Side-chain changes in a nanobody against a Photobacterium DUF4279 protein

A surface that mixes charged groups, aromatic rings and exposed backbone poses a chemical problem: a binder must cover the nonpolar parts while compensating the polar groups for the water they lose. The target here, a DUF4279 domain-containing protein from Photobacterium, presents such a surface across strands, loops and helices. All structures and effects described come from a structure prediction model, and real binding may differ.

Target sequence: MKTRYITVDLEIRSHKPFPFLAAFLKQQDTCCEVYPPNEHDPYWATNLSFEPLNNPNDCIEQHCQWLNTMHNKAKQEWDEIEHKCVNIGYETSSQHLAFTEFLSPSIIKRLAEFNLGLGLTLYSINQLEFSNYE

Starting nanobody: QVQLQESGGGLVQPGGSLRLSCAASGFHHNINVMSWVRQAPGEGREWVSDIIENKRPPLYADSVKGRFTIARDNVKNTLYLLMDSLKSDDTAVYYCARAVRSFFGTEPTLYWGQGTQVTVSS

Backbone model:
């Protein structure tokens, strides 16, 4: 198999609850849950996996357009949140010379306008060479 | 504390069926790849199948396509592997694995279950 694009995830961590934003995010996925702080993570946190579409550029564009529709209470919570990013996930492969992804300038501008960081996660679980003796 | 526990393995005749389960607990974030991996005696580990939050079609190794089905129950936080048309080559310890992101820019953590033995023998 070749390296495949999975989807884009919106990742949010806040020192405060964000119930109006959480309700807004559930429009995309009713299973989007907010997790309270605990001993290992001092933040209120949620992750929303977007519908992947064909590629990350289309996914980010469509979902940034959706984020523009936040009502006032959700927007206020959004603006107060310190840690927000999108993360592009891939399943990696060694069955090809290289993998290249291009993010357009317009997408970069969109992310900046929303104060969104950009992360990339490459999952190699389908290439497991772990020893049983570890 | 994050834990994965497999169950449902056993002895079955060729052509038989089994359902494996992987119960998960202690997971606080929902960004993960959930996988089945198997290891036959004297061999390396072989990825079998994975699923990602039901957002994309599951993937299968060529050796199991059309015979195995991966599924997830979000309510029970349980991953399943439905194995049909079992062959002797399917004999292995089956492990459940999760690659989980916990925060921005952090490398995912890989969690493993302890495994469940599947034996296909005439």
């Amino acid at each position: 198999m070749k390296t495949r694009y999975i989807t884009v995830d919106l990742e949010i961590r806040s020192h405060k609850p964000f119930p109006f934003l959480a309700a807004f995010l559930k429009q995309q996925d009713t299973c989007c849950e907010v997790y309270p702080p605990n001993e290992h993570d001092p933040y209120w946190a949620t992750n929303l996996s977007f519908e992947p579409l064909n590629n990350p550029n289309d996914c980010i564009e469509q979902h940034c357009q959706w984020l523009n529709t936040m009502h006032n209470k959700a927007k206020q919570e959004w603006d107060e949140i310190e840690h927000k990013c999108v993360n592009i996930g891939y399943e990696t492969s060694s069955q090809h010379l290289a993998f290249t992804e291009f993010l357009s300038p317009s997408i970069i501008k969109r992310l900046a306008e929303f104060n969104l960081g950009l992360g990339l996660t490459l999952y190699s679980i389908n290439q497991l060479e772990f020893s049983n003796y570890e | 504390q994050v834990q994965l526990q497999e169950s449902g393995g056993g002895l079955v005749q060729p052509g038989g069926s089994l359902r494996l389960s992987c119960a998960a607990s202690g997971f606080h974030h929902n960004i993960n790849v959930m996988s089945w991996v198997r290891q036959a005696p004297g061999e390396g580990r072989e990825w079998v199948s994975d699923i990602i939050e039901n957002k994309r079609p599951p993937l299968y190794a060529d050796s199991v396509k059309g015979r195995f089905t991966i599924a997830r129950d979000n309510v029970k936080n349980t991953l399943y592997l439905l194995m049909d048309s079992l062959k002797s080559d399917d004999t292995a310890v089956y492990y459940c694995a999760r690659a989980v992101r916990s925060f921005f820019g952090t490398e995912p953590t890989l969690y493993w279950g302890q495994g469940t033995q599947v034996t296909v023998s005439s």

Numbering is sequential along each chain and follows no antibody scheme. Each mutant is made from, and compared with, the best design so far, called the incumbent.

1. The mutant L59R, A97V underperforms the starting design in silico. Leu59 in CDR2 lies against target Met1, Arg4 and Glu91, while Ala97 in CDR3 grazes target Ile125. A new arginine might repel target Arg4, but the mutant cannot be placed reliably, so the cause is uncertain.

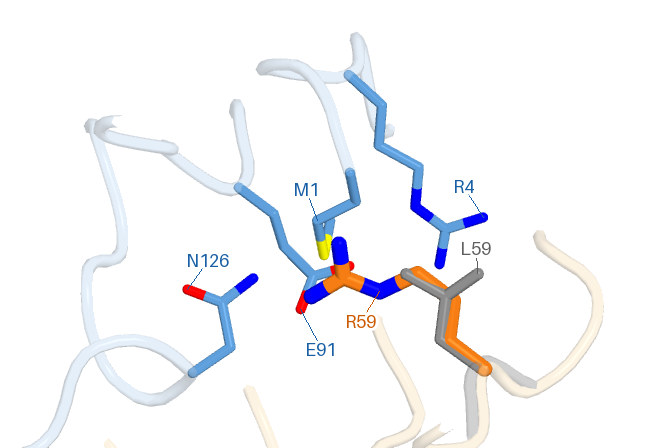
L59R is overlaid on the earlier pose near target Met1, Arg4 and Glu91, with the old side chain gray, the new one orange and target residues blue. The close-ups each come from a single predicted structure, whose polar contacts are dashed; some don't hold up in repeat predictions, and the text doesn't count them.

2. Together, H28T, H29G and E53S are predicted to be advantageous, and they are carried forward. In CDR1, Thr28 rests on target Tyr35, which His28 only brushed, and Asn32 gains a hydrogen bond to target Tyr123. Gly29 and CDR2's Ser53 give up marginal contacts. The smaller side chains may let the loops settle closer.

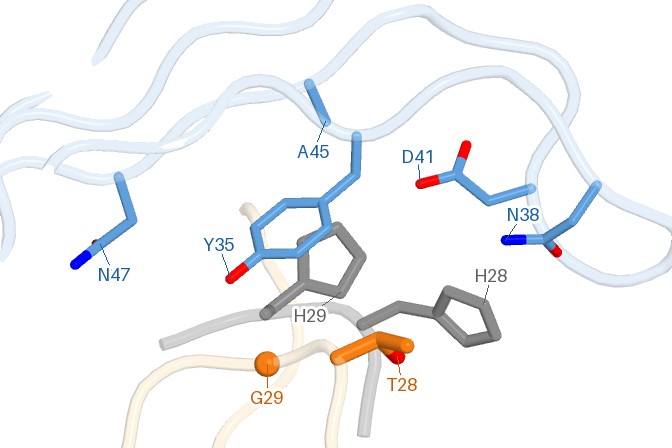
H28T and H29G are shown with target Tyr35, Asn38 and Asp41.

3. The combination K55L, L59Y, F104R is predicted to be severely damaging. In the incumbent, Lys55 of CDR2 forms a salt bridge with target Glu51, and Phe104 of CDR3 lies against target Arg13, His83, Lys84 and Cys85. No dependable complex emerges, plausibly because leucine cannot keep the bridge and arginine brings positive charge to a basic patch.

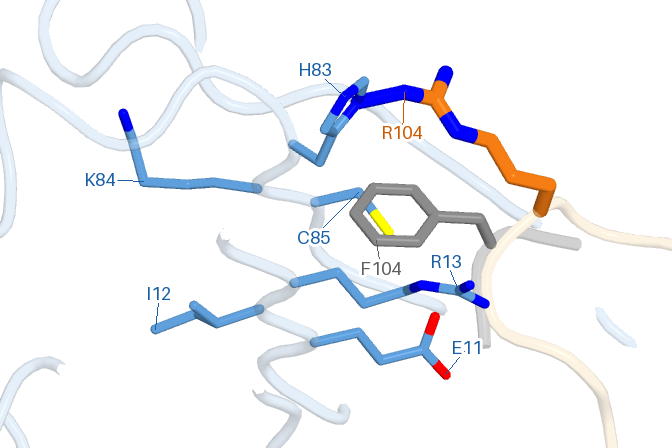
F104R is shown with target Arg13, His83, Lys84 and Cys85.

4. With I52W and R56F, both in CDR2, the nanobody greatly underperforms in silico. Trp52 keeps isoleucine's contacts and adds target Tyr123. Phe56 touches target Thr7 and Pro52 but lacks arginine's hydrogen bonds to the backbone of target Tyr5, Ile6 and Leu53. Extra aromatic surface apparently cannot replace those bonds.

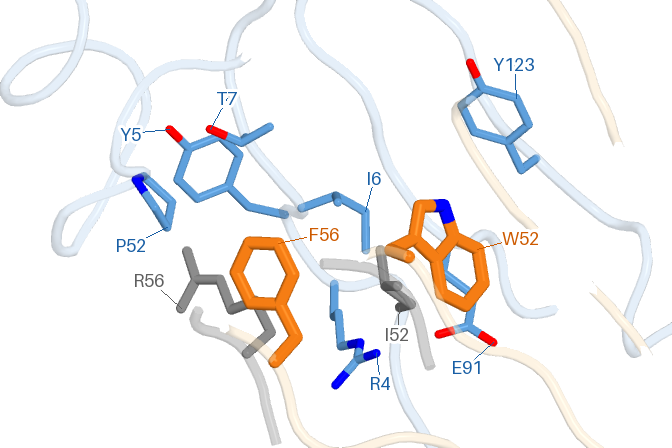
R56F and I52W appear beside target Tyr5, Ile6, Pro52 and Tyr123.

5. The pair R56Y, L110F is predicted to be damaging. Tyr56 meets target Ile6 and Pro52 without arginine's backbone bonds, and binder Asn32 loses target Tyr123. In CDR3, Phe110 keeps target Ile125 but trades Tyr133 for Leu128. The missing backbone bonds are a likely cause, although neither change is isolated.

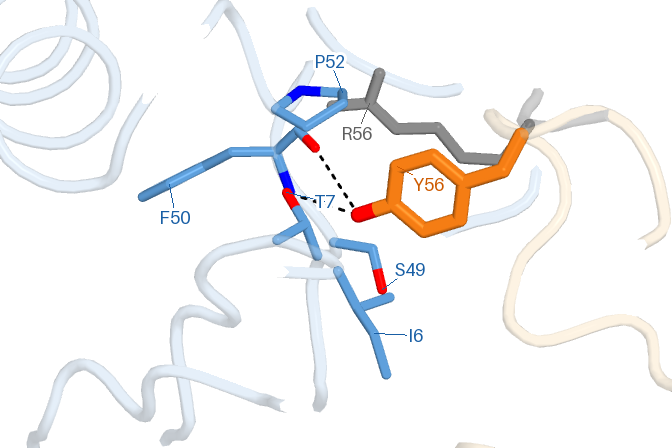
R56Y is shown near target Ile6 and Pro52, with the old binder overlaid on the new pose.

6. The mutant N32L, I52S, K55D underperforms by a wide margin in silico. It replaces the side chains that meet target Tyr123, Ile6 and Glu51, respectively, and has no trustworthy binding geometry. Aspartate at 55 could turn attraction to target Glu51 into repulsion.

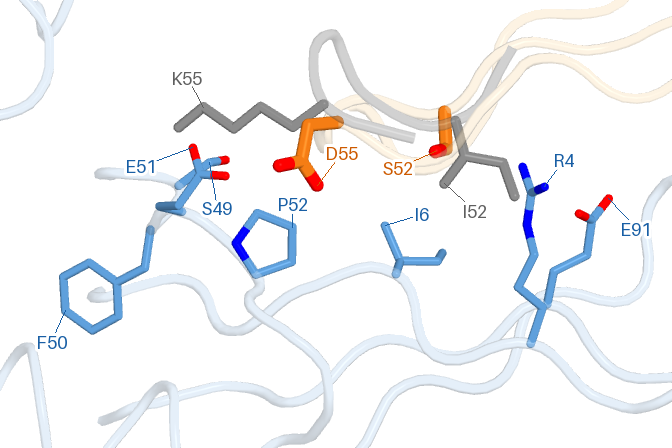
K55D and I52S are overlaid on the earlier pose beside target Ile6, Glu51 and Glu91.

7. Combining L59I with L110V is predicted to be damaging. The two leucines lie against target Met1 and Arg4 and target Ile125 and Tyr133, respectively, whereas their replacements only skim the surface. Side chains that branch nearer the backbone seem to lack the required shape or reach.

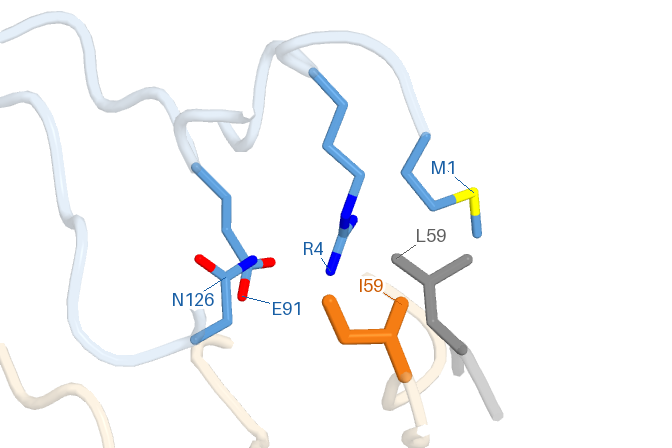
L59I is shown with target Met1, Arg4, Glu91 and Asn126.

8. For V33T, K55G and L59Y, the predicted damage is severe. Threonine puts a hydroxyl where CDR1's Val33 meets target Tyr123, glycine removes the partner of target Glu51, and tyrosine adds bulk near target Met1 and Arg4. With no reliable complex, these effects cannot be separated.

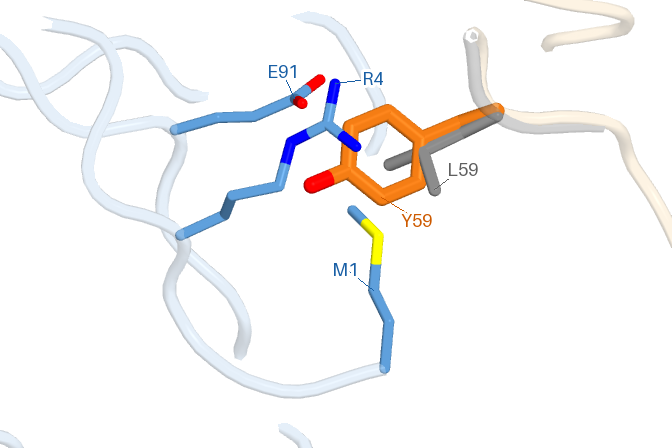
L59Y is overlaid on the earlier pose near target Met1, Arg4 and Glu91.

9. The mutant T28H, N32L outperforms in silico and becomes the incumbent. Where threonine met only target Tyr35, His28 also reaches Asn38 and Asp41 and hydrogen-bonds to the backbone of Pro36 in that loop. Histidine did little here in the starting design, so its fit probably depends on its neighbours. Leu32 gives up the bond to target Tyr123, and Leu59 leaves target Met1 and Arg4. However, binder Asn54 and Lys55 now engage target Asp29, and binder Asp50 no longer sits near the like charge of target Glu91.

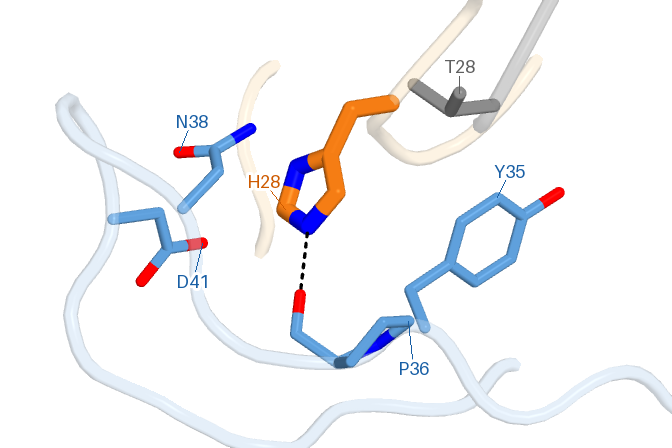
T28H appears with target Tyr35, Pro36, Asn38 and Asp41.

10. N30V with L110F is predicted to be advantageous, and both changes are kept. In CDR1, Val30 stays against target Asn47 without asparagine's hydrogen bonds to it and to target Glu11. Phe110 retains target Tyr133 but loses Phe130. These local losses do not explain the gain, which may arise elsewhere: binder Phe103 reaches target Glu11, framework Trp47 reaches target Gln127, and Lys55 moves its salt bridge from target Asp29 to Glu51.

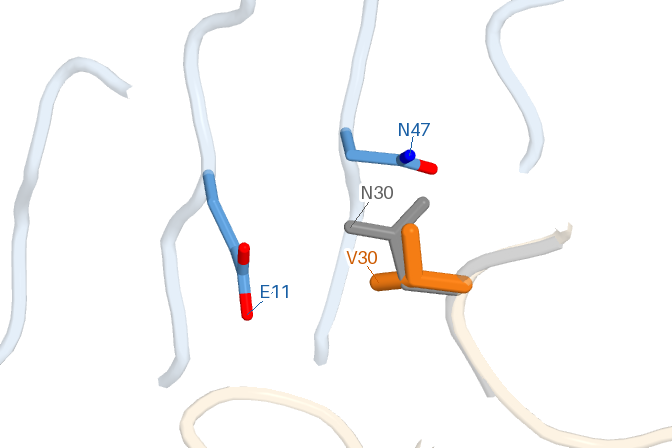
N30V is shown with target Glu11 and Asn47.

11. Carrying F27Y and R56G, the nanobody underperforms in silico. Tyr27 in CDR1 turns a glancing contact with target Tyr35 into a hydrogen bond. Gly56, however, loses the bonds to the backbone of target Tyr5 and Ile6, along with the contact to Pro52, which probably outweighs that gain.

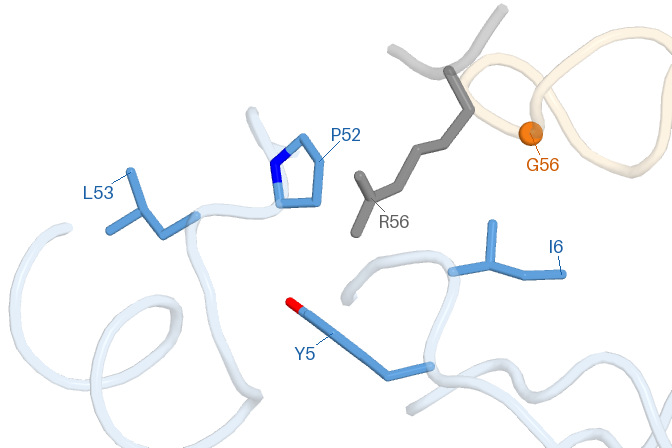
R56G appears beside target Tyr5, Ile6, Pro52 and Leu53.

12. The changes V30H, F104Q and F110W are predicted to be strongly damaging. His30 adds a hydrogen bond to target Asn47, and Trp110 adds contact with target Phe130. Gln104, though, largely vacates the patch that phenylalanine fills across target Glu11 to Arg13 and His83 to Cys85. A flexible amide is probably a poor substitute for a broad ring there.

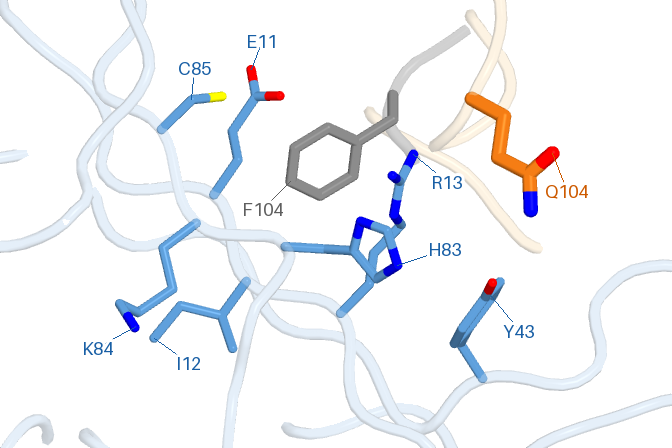
F104Q is shown with target Glu11 to Arg13, Tyr43 and His83 to Cys85.

13. The mutant S35N, N54Y underperforms in silico. Binder position 35 makes no lasting target contact with either side chain, and Tyr54 keeps asparagine's hydrogen bond to target Asp29 while adding packing. Binder Lys55 loses target Phe50, but the contacts offer no clear explanation.

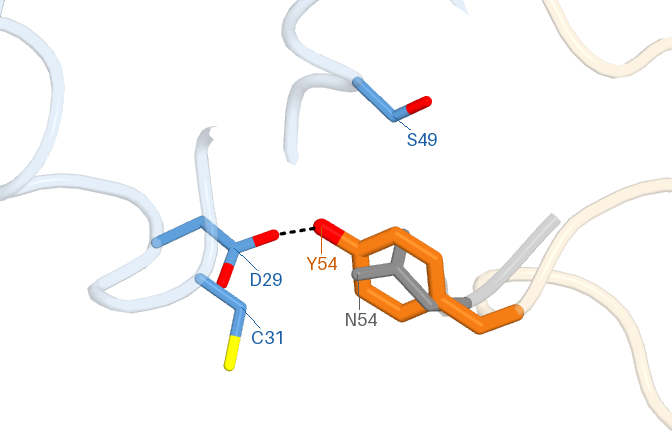
N54Y appears with target Asp29, Cys31 and Ser49.

14. With V30N and K55M, the mutant underperforms drastically in silico. The incumbent's Lys55 bonds to the backbone of target Gln28 and Ser49 and pairs with target Glu51. Methionine has similar length but no charged amine, and the complex becomes uncertain. Because earlier incumbents accommodate Asn30, losing lysine is the likelier cause.

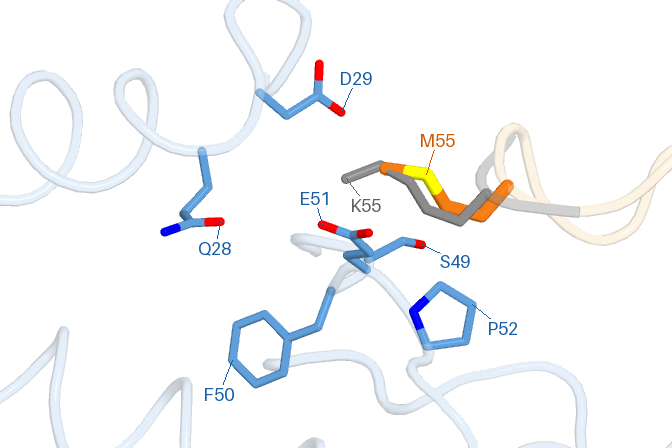
K55M is shown with target Gln28, Ser49 and Glu51.

15. The set S53Y, F103M, F104N is predicted to be highly damaging. Tyr53, like serine, hardly meets the target. In CDR3, Phe103 covers target Glu11, Tyr35 and Ala45 to Asn47, whereas methionine reaches only target Glu11 and Arg13. Asn104 merely brushes target Arg13. The nanobody shifts, losing Lys55's salt bridge and Arg56's backbone bonds, which suggests that the rings help position the whole interface.

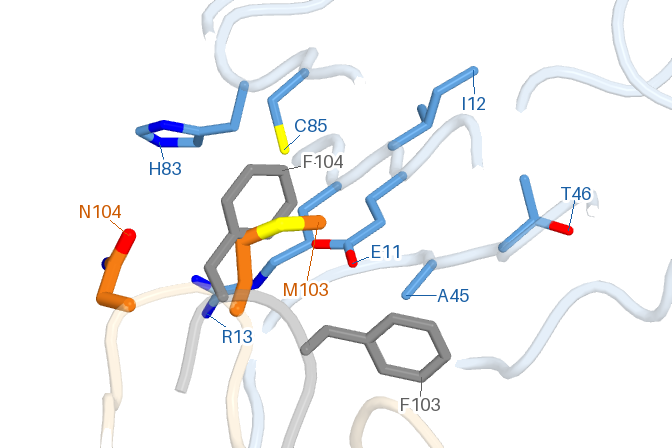
F103M and F104N appear with target Glu11, Arg13, Ala45 and His83.

16. The pair F103H, F104H underperforms heavily in silico. His103 keeps only target Tyr35 and Ala45, while His104 touches target Arg13 and Tyr43 and leaves the patch from His83 to Cys85. A ring alone seems insufficient, since histidine is smaller and more polar than phenylalanine.

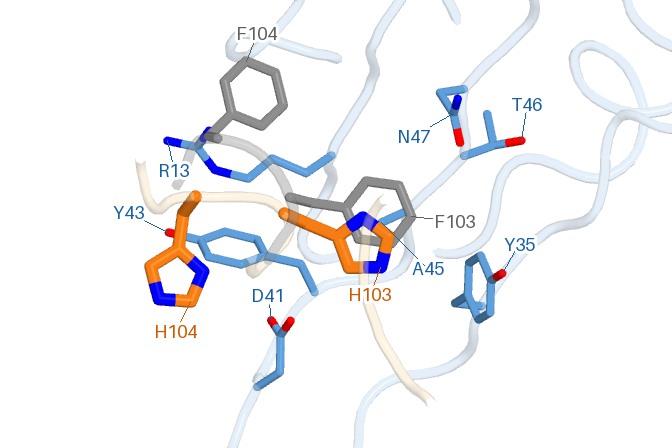
F103H and F104H are shown with target Arg13, Tyr35, Tyr43 and Ala45.

The best design is mutant 10, which far outperforms the start in silico and has a confidently predicted interface. It carries H29G, N30V, N32L, E53S and L110F, with position 28 returned to histidine.

Final nanobody: QVQLQESGGGLVQPGGSLRLSCAASGFHGVILVMSWVRQAPGEGREWVSDIISNKRPPLYADSVKGRFTIARDNVKNTLYLLMDSLKSDDTAVYYCARAVRSFFGTEPTFYWGQGTQVTVSS

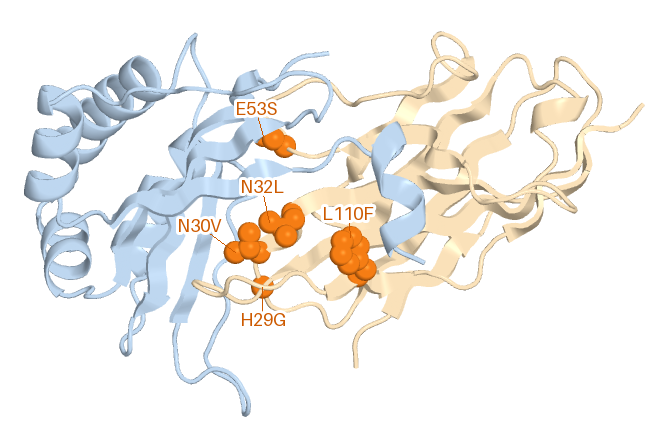
The final complex is shown with the target pale blue, the binder pale orange and side chains that differ from the start as orange spheres.

The predictions favor large, nonpolar rings at binder positions 103 and 104, covering the target strands around Glu11, Ala45 and Cys85. In CDR2 they favor long, positively charged hydrogen-bond donors: Lys55 for target Glu51 and nearby backbone, and Arg56 for the backbone of target Tyr5 and Ile6. Around these, the preferred design places His28 on the target's Tyr35 loop, Val30 on target Asn47, and Phe110 and framework Trp47 and Trp112 along the target's helical end, with small residues at 29 and 53.

The predictions disfavor removing the charge at 55 or 56 and putting polar or flexible side chains at 103 and 104, even when contacts are added elsewhere. Every mutant that replaces Leu59 also underperforms, although its contacts with target Met1 and Arg4 are absent from the final complex. Because the changes always come in groups, each preference is an inference, firmest where several mutants agree.